Researcher: The surface this antibody Fv covers is a run of strands and two loops on a clostridial protein containing a transcriptional coactivator p15 (PC4) C-terminal domain.

The target is: MVVKNGEITKTFGVISEGKWNKEVNLISWNGRKEQIDIRGWNDTHTECAKGVVLSLEEAKALRDILNGMEL

The starting design is: VH: QVQLQQPGTDLVKPGASVKLSCKASGYTFTDYKTHWVKQRPGQGLEWIGNIFPGDGEINQNEKFKNKATLTVDKSSSTAYMHLSSLTSEDSAVYYCAISKNETFYWGQGTTLTVSS VL: DIVMTQSQKFMSTSVGDRVSVTCKASQNVFNEVAWYQQKPGQSPKALIYSASNRHSGVPDRFTGSGSGTDFTLTISDVQSEDLTEYFCEQNFLSPTTFGGGTKLEIK

This is the structural model for those sequences.
């Protein structure tokens, strides 16, 4: 997969490191308002895997779901 | 826990080659890239490159592309770095490391001395 | 390549003091900076990841701060075992690059 028209505007952290580094970032896709983004990236941030884009409200819901899980 | 075992020293002559080893334990070798880093006294650290043991993919610092060759042996969980055409500039401590939790976990390092 | 500059090669301090080690990136690396401690004859040891997060088992007198291009490792209440060398690292873009190091010495 090849990254196009996405700009990382803030980094939050790395969930796992392997062939892809699974990251949580703010990304502006196609010049649109930045959103929370979870996906794998290569070491140069030039390629990424498919991922998910979250609104702030979706991220809050995910946080609450994860906090309720017995991990 | 992550452990990366490297021989402590190696002494070689200029013009020769050497193969440095890094034996991994305490984690799944094929799940993490193995990195190599050079440290010369007073000159800090230089990243050489990495290899993903799962598929053999290599990413390498352009500075070292004609000096270092990275390989792995999955059956022994061992990473190797071959250094060619050795000169005194290659005298250094060489570390292997993995990146986990956004930082390097380092081996003990091999001190390579290139001397006539 | 992103150049990481630690402008102070040596810093003098005393046990009990507060000292700050700085690191400057040649371009934006967001918060993708780690700090390492290295004692003589030993391999580096991780202290801080993502600019400000303390690695497991690291005493809370070690604090990382900064983002973008300017980063700081602060050691409060310096202990004798802290009088050693510290490196920053950026891991945002390959090749990963390191600062030249800062040695803390007794005043």
């Amino acid at each position: 997969m090849v990254v196009k028209n996405g700009e990382i505007t803030k980094t939050f952290g790395v969930i796992s490191e392997g062939k892809w580094n699974k990251e949580v970032n703010l990304i502006s896709w196609n010049g649109r308002k930045e959103q929370i983004d979870i996906r794998g990236w290569n070491d140069t941030h030039t390629e990424c895997a498919k991922g998910v884009v979250l609104s702030l409200e979706e991220a809050k819901a995910l946080r609450d779901i994860l906090n309720g899980m017995e991990l | 826990q992550v452990q990366l075992q490297q021989p402590g020293t190696d002494l070689v002559k200029p013009g020769a080659s050497v193969k440095l080893s890094c034996k991994a334990s305490g984690y799944t070798f094929t799940d993490y890239k193995t990195h190599w880093v050079k440290q010369r006294p007073g000159q800090g650290l230089e990243w050489i490159g990495n290899i993903f043991p799962g598929d053999g993919e290599i990413n390498q610092n352009e500075k070292f592309k004609n000096k270092a060759t990275l390989t792995v042996d999955k059956s022994s969980s061992t990473a190797y770095m071959h250094l060619s055409s050795l000169t005194s500039e290659d005298s250094a401590v060489y570390y292997c490391a993995i990146s986990k939790n956004e930082t390097f976990y380092w081996g003990q390092g091999t001190t390579l001395t290139v001397s006539s | 390549d992103i150049v990481m500059t630690q402008s102070q090669k040596f810093m003098s301090t005393s046990v009990g003091d507060r000292v700050s080690v700085t690191c400057k990136a040649s371009q934006n690396v967001f918060n993708e900076v780690a700090w390492y401690q290295q004692k003589p004859g030993q391999s580096p040891k991780a202290l801080i990841y993502s600019a400000s997060n303390r690695h497991s088992g690291v005493p809370d007198r070690f604090t990382g701060s900064g983002s973008g291009t300017d980063f700081t490792l602060t050691i409060s209440d310096v202990q004798s075992e802290d009088l050693t060398e510290y490196f920053c690292e950026q891991n945002f873009l390959s090749p990963t690059t390191f600062g030249g190091g800062t040695k803390l010495e007794i005043k």

Modeller: All structures and binding outcomes here are computed, not measured. Numbering is sequential along each chain; antibody residues carry VH or VL, and unprefixed residues are the target's.

Researcher: Take VH F52Y, VL F30I and VL E32M. VH F52 lies against G18 and K19, VL F30 covers I8 through T11, and VL E32 touches T11. Would this mutant beat the starting design?

Modeller: It is predicted to, so all three carry forward. VH Y52 keeps the ring's contacts, VL I30 touches only I8, and VL M32 reaches T11 and H45. Uncharged methionine may suit that spot, though no swap can take sole credit.

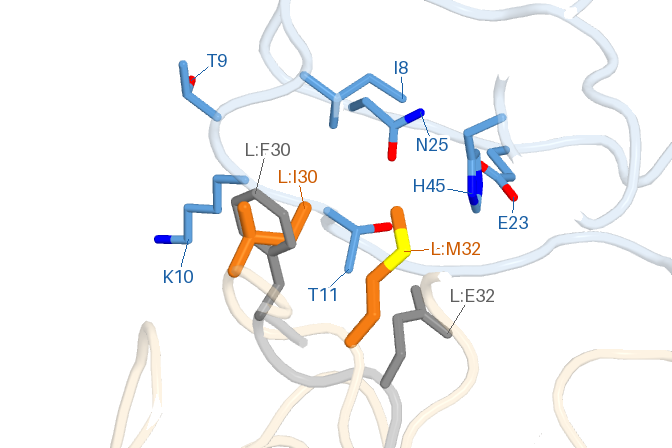
VL F30I and VL E32M near target I8 to T11 and H45, with old side chains gray, new ones orange and target residues blue. These views use one predicted model apiece and draw its polar contacts as dashes; the text counts only contacts that most of the models share.

Researcher: VH N59 grazes D43. Is VH N59D likely to hurt?

Modeller: Yes, predicted binding weakens. The new carboxylate probably repels D43, which also loses its hydrogen bond from VH N50.

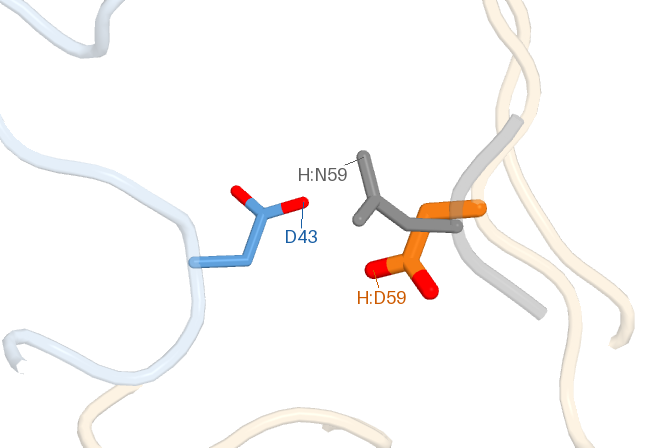
VH N59D beside target D43.

Researcher: Consider VH Y52K, VL I30M and VL F92Q. VH Y52 covers G18 and K19, VL I30 meets I8, and VL F92 touches M1 and bonds through its backbone to H45. Tighter or looser?

Modeller: Far looser in the prediction, with no reliable placement on the target. Removing two rings and putting a positive charge near K19 are plausible, inseparable causes.

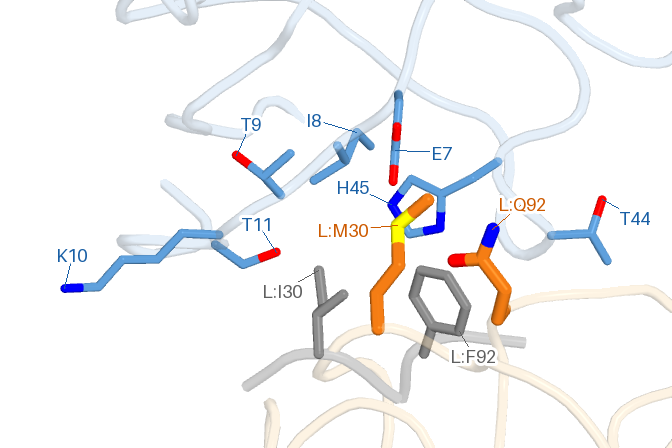
VL I30M and VL F92Q with target E7 to T11, T44 and H45.

Researcher: VL S94 rests against D43, their backbones hydrogen-bonded. Would VL S94D beat the best design so far?

Modeller: It is expected to fall far short. No convincing complex emerges, probably because the aspartate would press against another acid.

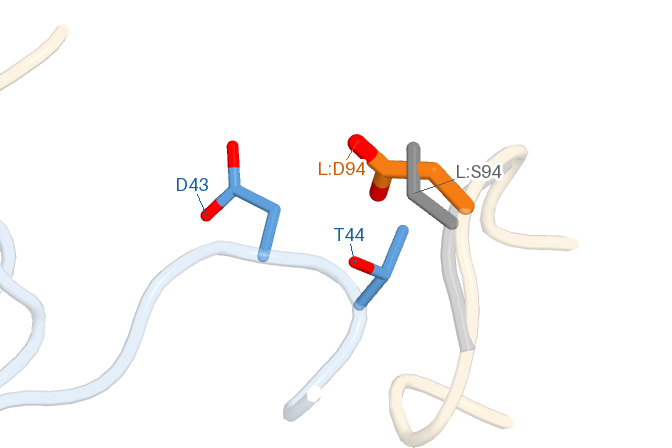
VL S94D with target D43 and T44.

Researcher: Would VH Y52F, restoring the original ring over G18 and K19, hurt?

Modeller: No, predicted binding stays about the same, and tyrosine remains. Both rings make the same contacts, so the hydroxyl looks dispensable and the first mutant's gain probably came from VL.

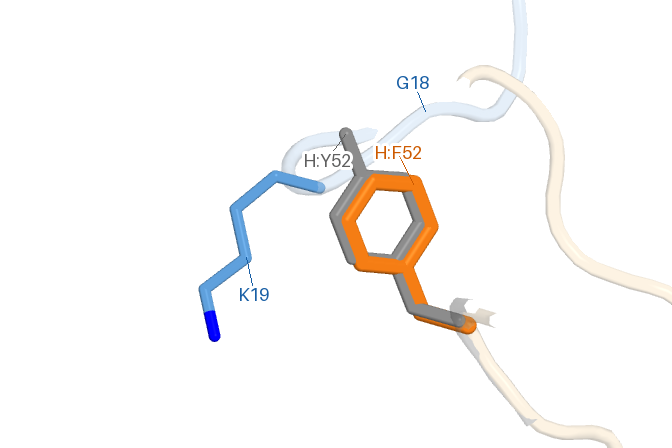
VH Y52F against target G18 and K19.

Researcher: Take VL N31I, VL M32N and VL L93N. VL N31 touches K10 and bonds to T11's backbone, VL M32 meets T11 and H45, and VL L93 meets T44. How does binding compare?

Modeller: It is modelled as much weaker. VL I31 touches T11 without that bond, and VL N32 hardly reaches it. VL N93 keeps T44 and adds a hydrogen bond to H45, apparently too little to compensate.

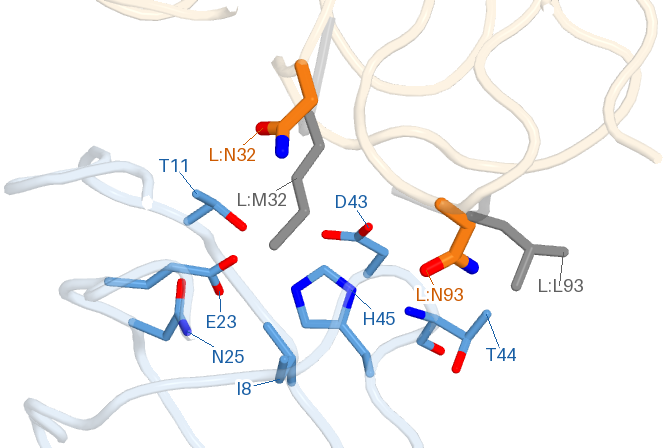
VL L93N and VL M32N near target T11, T44 and H45.

Researcher: Would VH Y52D, replacing the ring over G18 and K19, come out ahead?

Modeller: No, it is predicted far behind, with no dependable binding arrangement. An acid near lysine sounds attractive, but VH D55 and VH E57 already pair with K19. Glycine leaves backbone exposed, which a flat ring probably covers better.

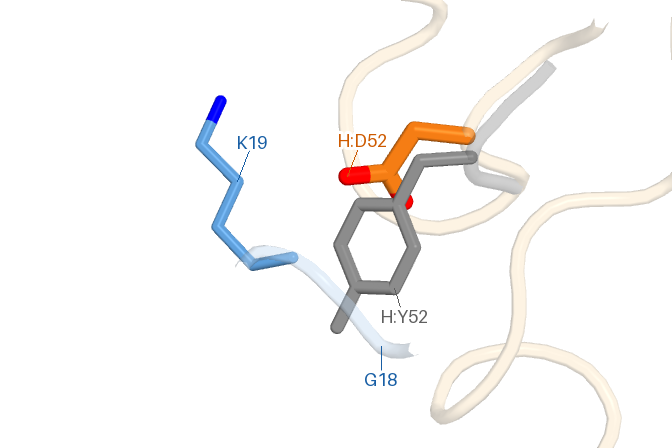
VH Y52D, laid onto the earlier design's pose, with target G18 and K19.

Researcher: VH E57 forms a salt bridge with K19, VH E102 brushes V14 and I15, and VL M32 meets T11 and H45. Do VH E57D, VH E102N and VL M32Q together hurt?

Modeller: The computed interaction is about unchanged, so none is kept. VH D57 preserves the bridge, VH N102 bonds to the V14 and I15 backbones, and VL Q32 keeps only T11. Gains and losses may cancel.

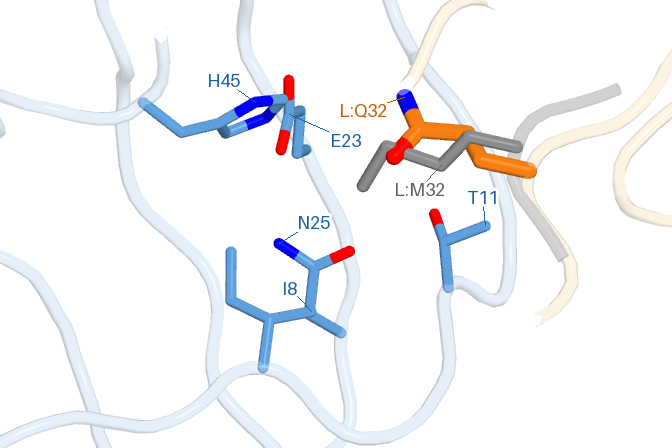
VL M32Q near target T11 and H45.

Researcher: Next are VH D55N, VL Y49R and VL S94F. VH D55 pairs with K19, framework residue VL Y49 touches G13, and VL S94 bonds to D43's backbone. Tighter or looser?

Modeller: Looser, by prediction. K19 loses its salt bridges to both VH D55 and VH E57, a likely cost. VL R49 finds no steady partner, and VL F94 touches D43 and T44 without the backbone bond.

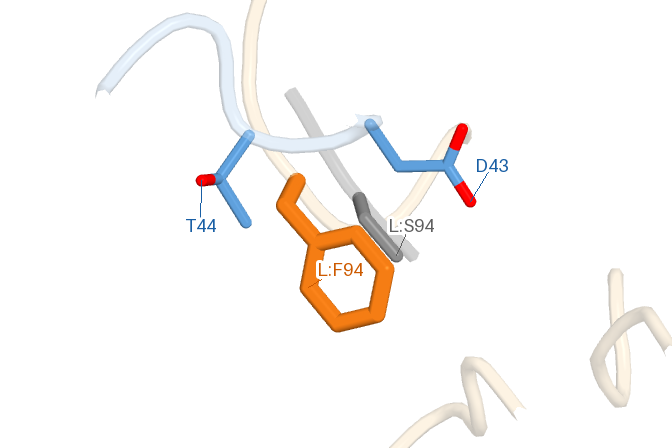
VL S94F with target D43 and T44.

Researcher: VH Y32 touches S16, VH N50 hydrogen-bonds to D43, and VH Y52 covers G18 and K19. Would VH Y32S, VH N50D and VH Y52V improve on that?

Modeller: Predicted binding is far worse, and the complex is too uncertain to read. Another acid facing D43 and the missing ring at VH 52 are both suspects.

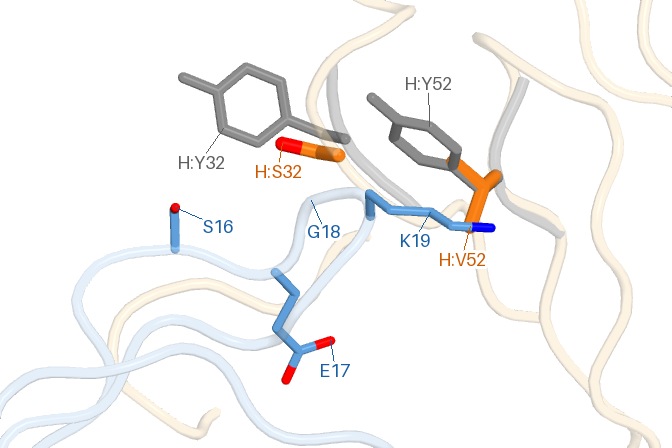
VH Y52V and VH Y32S, laid onto the earlier design's pose, with target S16 to K19.

Researcher: Is VL S94A, at the serine resting against D43, likely to hurt?

Modeller: No, it should help, and it joins the best design so far. Alanine keeps the contact and backbone bond, while VL M32 gains I8. A small side chain with no hydroxyl to bury may fit more comfortably.

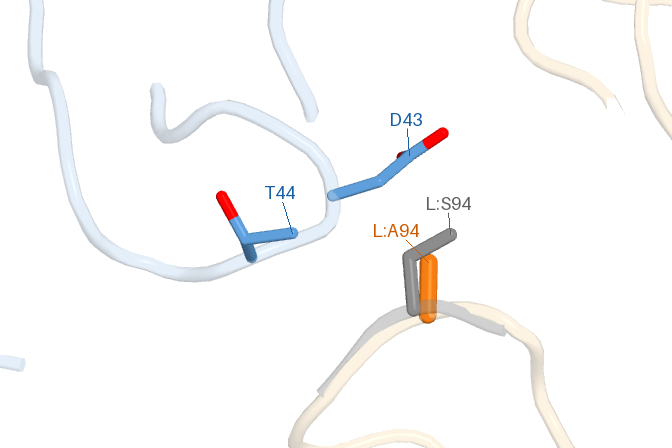
VL S94A with target D43 and T44.

Researcher: VH Y32 lies against S16. Does VH Y32I bind more tightly or more loosely?

Modeller: More tightly in the model, so it carries forward. Isoleucine only skims E17, and some contacts elsewhere disappear, so the contacts don't explain the gain.

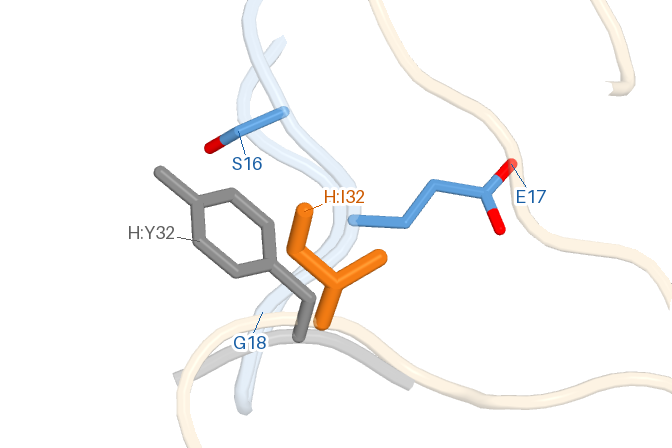
VH Y32I near target S16, E17 and G18.

Researcher: VL F92 touches M1 and bonds through its backbone to H45. Would VL F92Y beat the best design so far?

Modeller: They are predicted to be even, so phenylalanine stays. Tyrosine keeps those contacts, leans on H45 and bonds to M1's backbone. A bond to a possibly mobile chain end may be worth little.

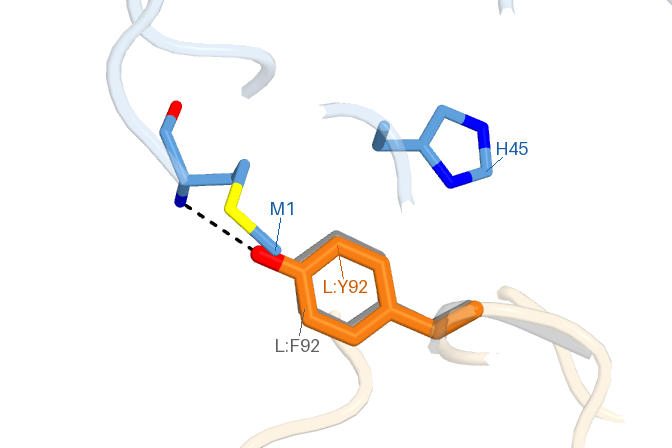
VL F92Y with target M1 and H45.

Researcher: VH D31 grazes E17 and G18, VH N59 grazes D43, and VH E102 grazes V14. Would VH D31N, VH N59L and VH E102Q hurt?

Modeller: Yes, predicted binding drops. VH N31 remains peripheral, VH L59 presses against D43, and VH Q102 meets V14 and bonds through its backbone to E17. The cost may lie elsewhere: VH K33 loses hydrogen bonds to E17 and N21, and VH H35 its bond to E17.

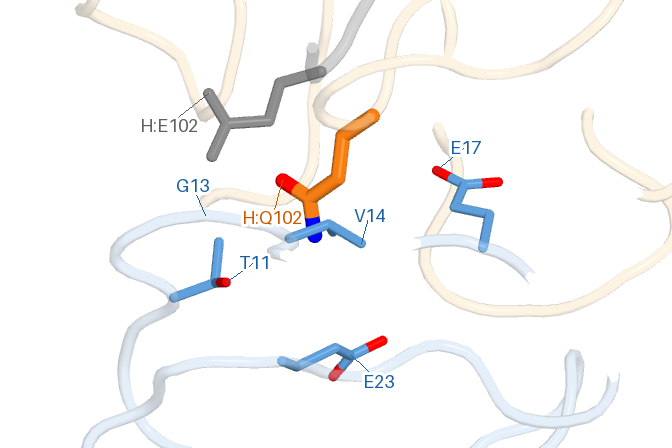
VH E102Q near target V14 and E17, with the old binder laid onto the new pose.

Researcher: Consider VH S99F, VH E102Q and VL Y49L. VH S99 hydrogen-bonds to E17, while VH E102 just reaches V14 and VL Y49 just reaches F12. How does binding compare?

Modeller: It is predicted to be tighter, and all three are kept. VH F99 lies across V14 and E17, and VH Q102 bonds to V14's backbone. VL L49 makes no steady contact, but VL N53 now bonds to F12's backbone. Covering nonpolar surface may help, though the contributions can't be separated.

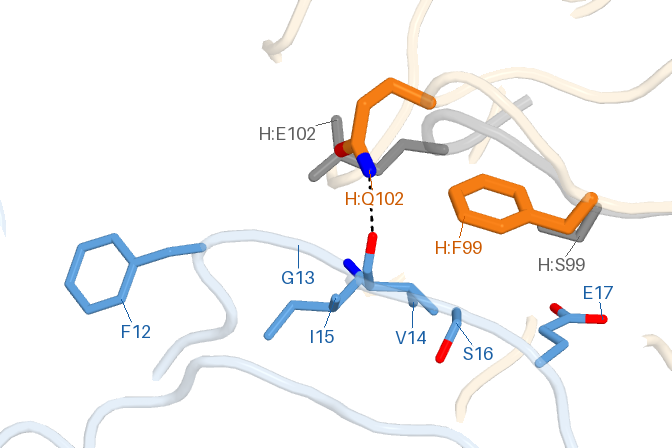
VH S99F and VH E102Q along target F12 to E17.

Researcher: VH E57 pairs with K19, VL I30 touches T9 and K10, and VL A94 sits against D43. Would VH E57D, VL I30F and VL A94S come out ahead?

Modeller: They are expected to fall short. The salt bridge and D43 contacts survive, and VL F30 spreads over I8, T9 and T11, so contacts offer little explanation. Undoing the helpful alanine swap may contribute.

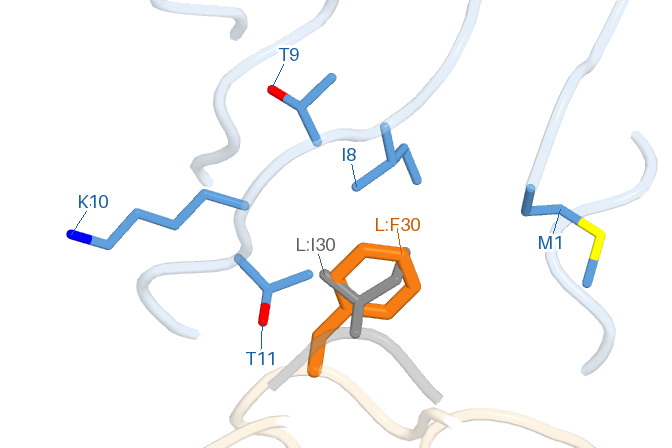
VL I30F near target I8 to T11.

Researcher: Which design is best overall?

Modeller: The one carrying VH Y32I, F52Y, S99F and E102Q with VL F30I, E32M, Y49L and S94A. It is predicted to bind far better than the start, with a confidently modelled interface.

Its sequence is: VH: QVQLQQPGTDLVKPGASVKLSCKASGYTFTDIKTHWVKQRPGQGLEWIGNIYPGDGEINQNEKFKNKATLTVDKSSSTAYMHLSSLTSEDSAVYYCAIFKNQTFYWGQGTTLTVSS VL: DIVMTQSQKFMSTSVGDRVSVTCKASQNVINMVAWYQQKPGQSPKALILSASNRHSGVPDRFTGSGSGTDFTLTISDVQSEDLTEYFCEQNFLAPTTFGGGTKLEIK

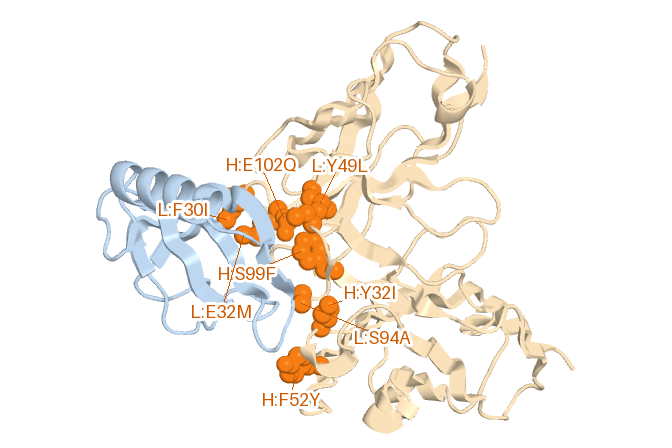
The final complex, with the target pale blue, the binder pale orange and side chains that differ from the start as orange spheres.

Researcher: What does this target want from a binder?

Modeller: The predictions favor an aromatic ring at VH 52 over G18 and K19, with acids at VH 55 and 57 pairing with that lysine. D43 takes a salt bridge from VH K33, a hydrogen bond from VH N50 and a backbone bond from VL 94, where alanine does best. VH K33 and VH H35 also hold E17.

Along the strands, the favored design combines nonpolar side chains at VL 30, VL 32 and VH 99 with hydrogen bonds to the target's backbone from VL N31, VL N53 and VH Q102. A ring at VL 92 and leucine at VL 93 cover H45 and T44, though support for most of these comes from grouped swaps. Isoleucine is preferred to tyrosine at VH 32, for unclear reasons.

Above all, the predictions favor avoiding new acids beside D43, loss of the VH 52 ring and changes that break the K19 salt bridges.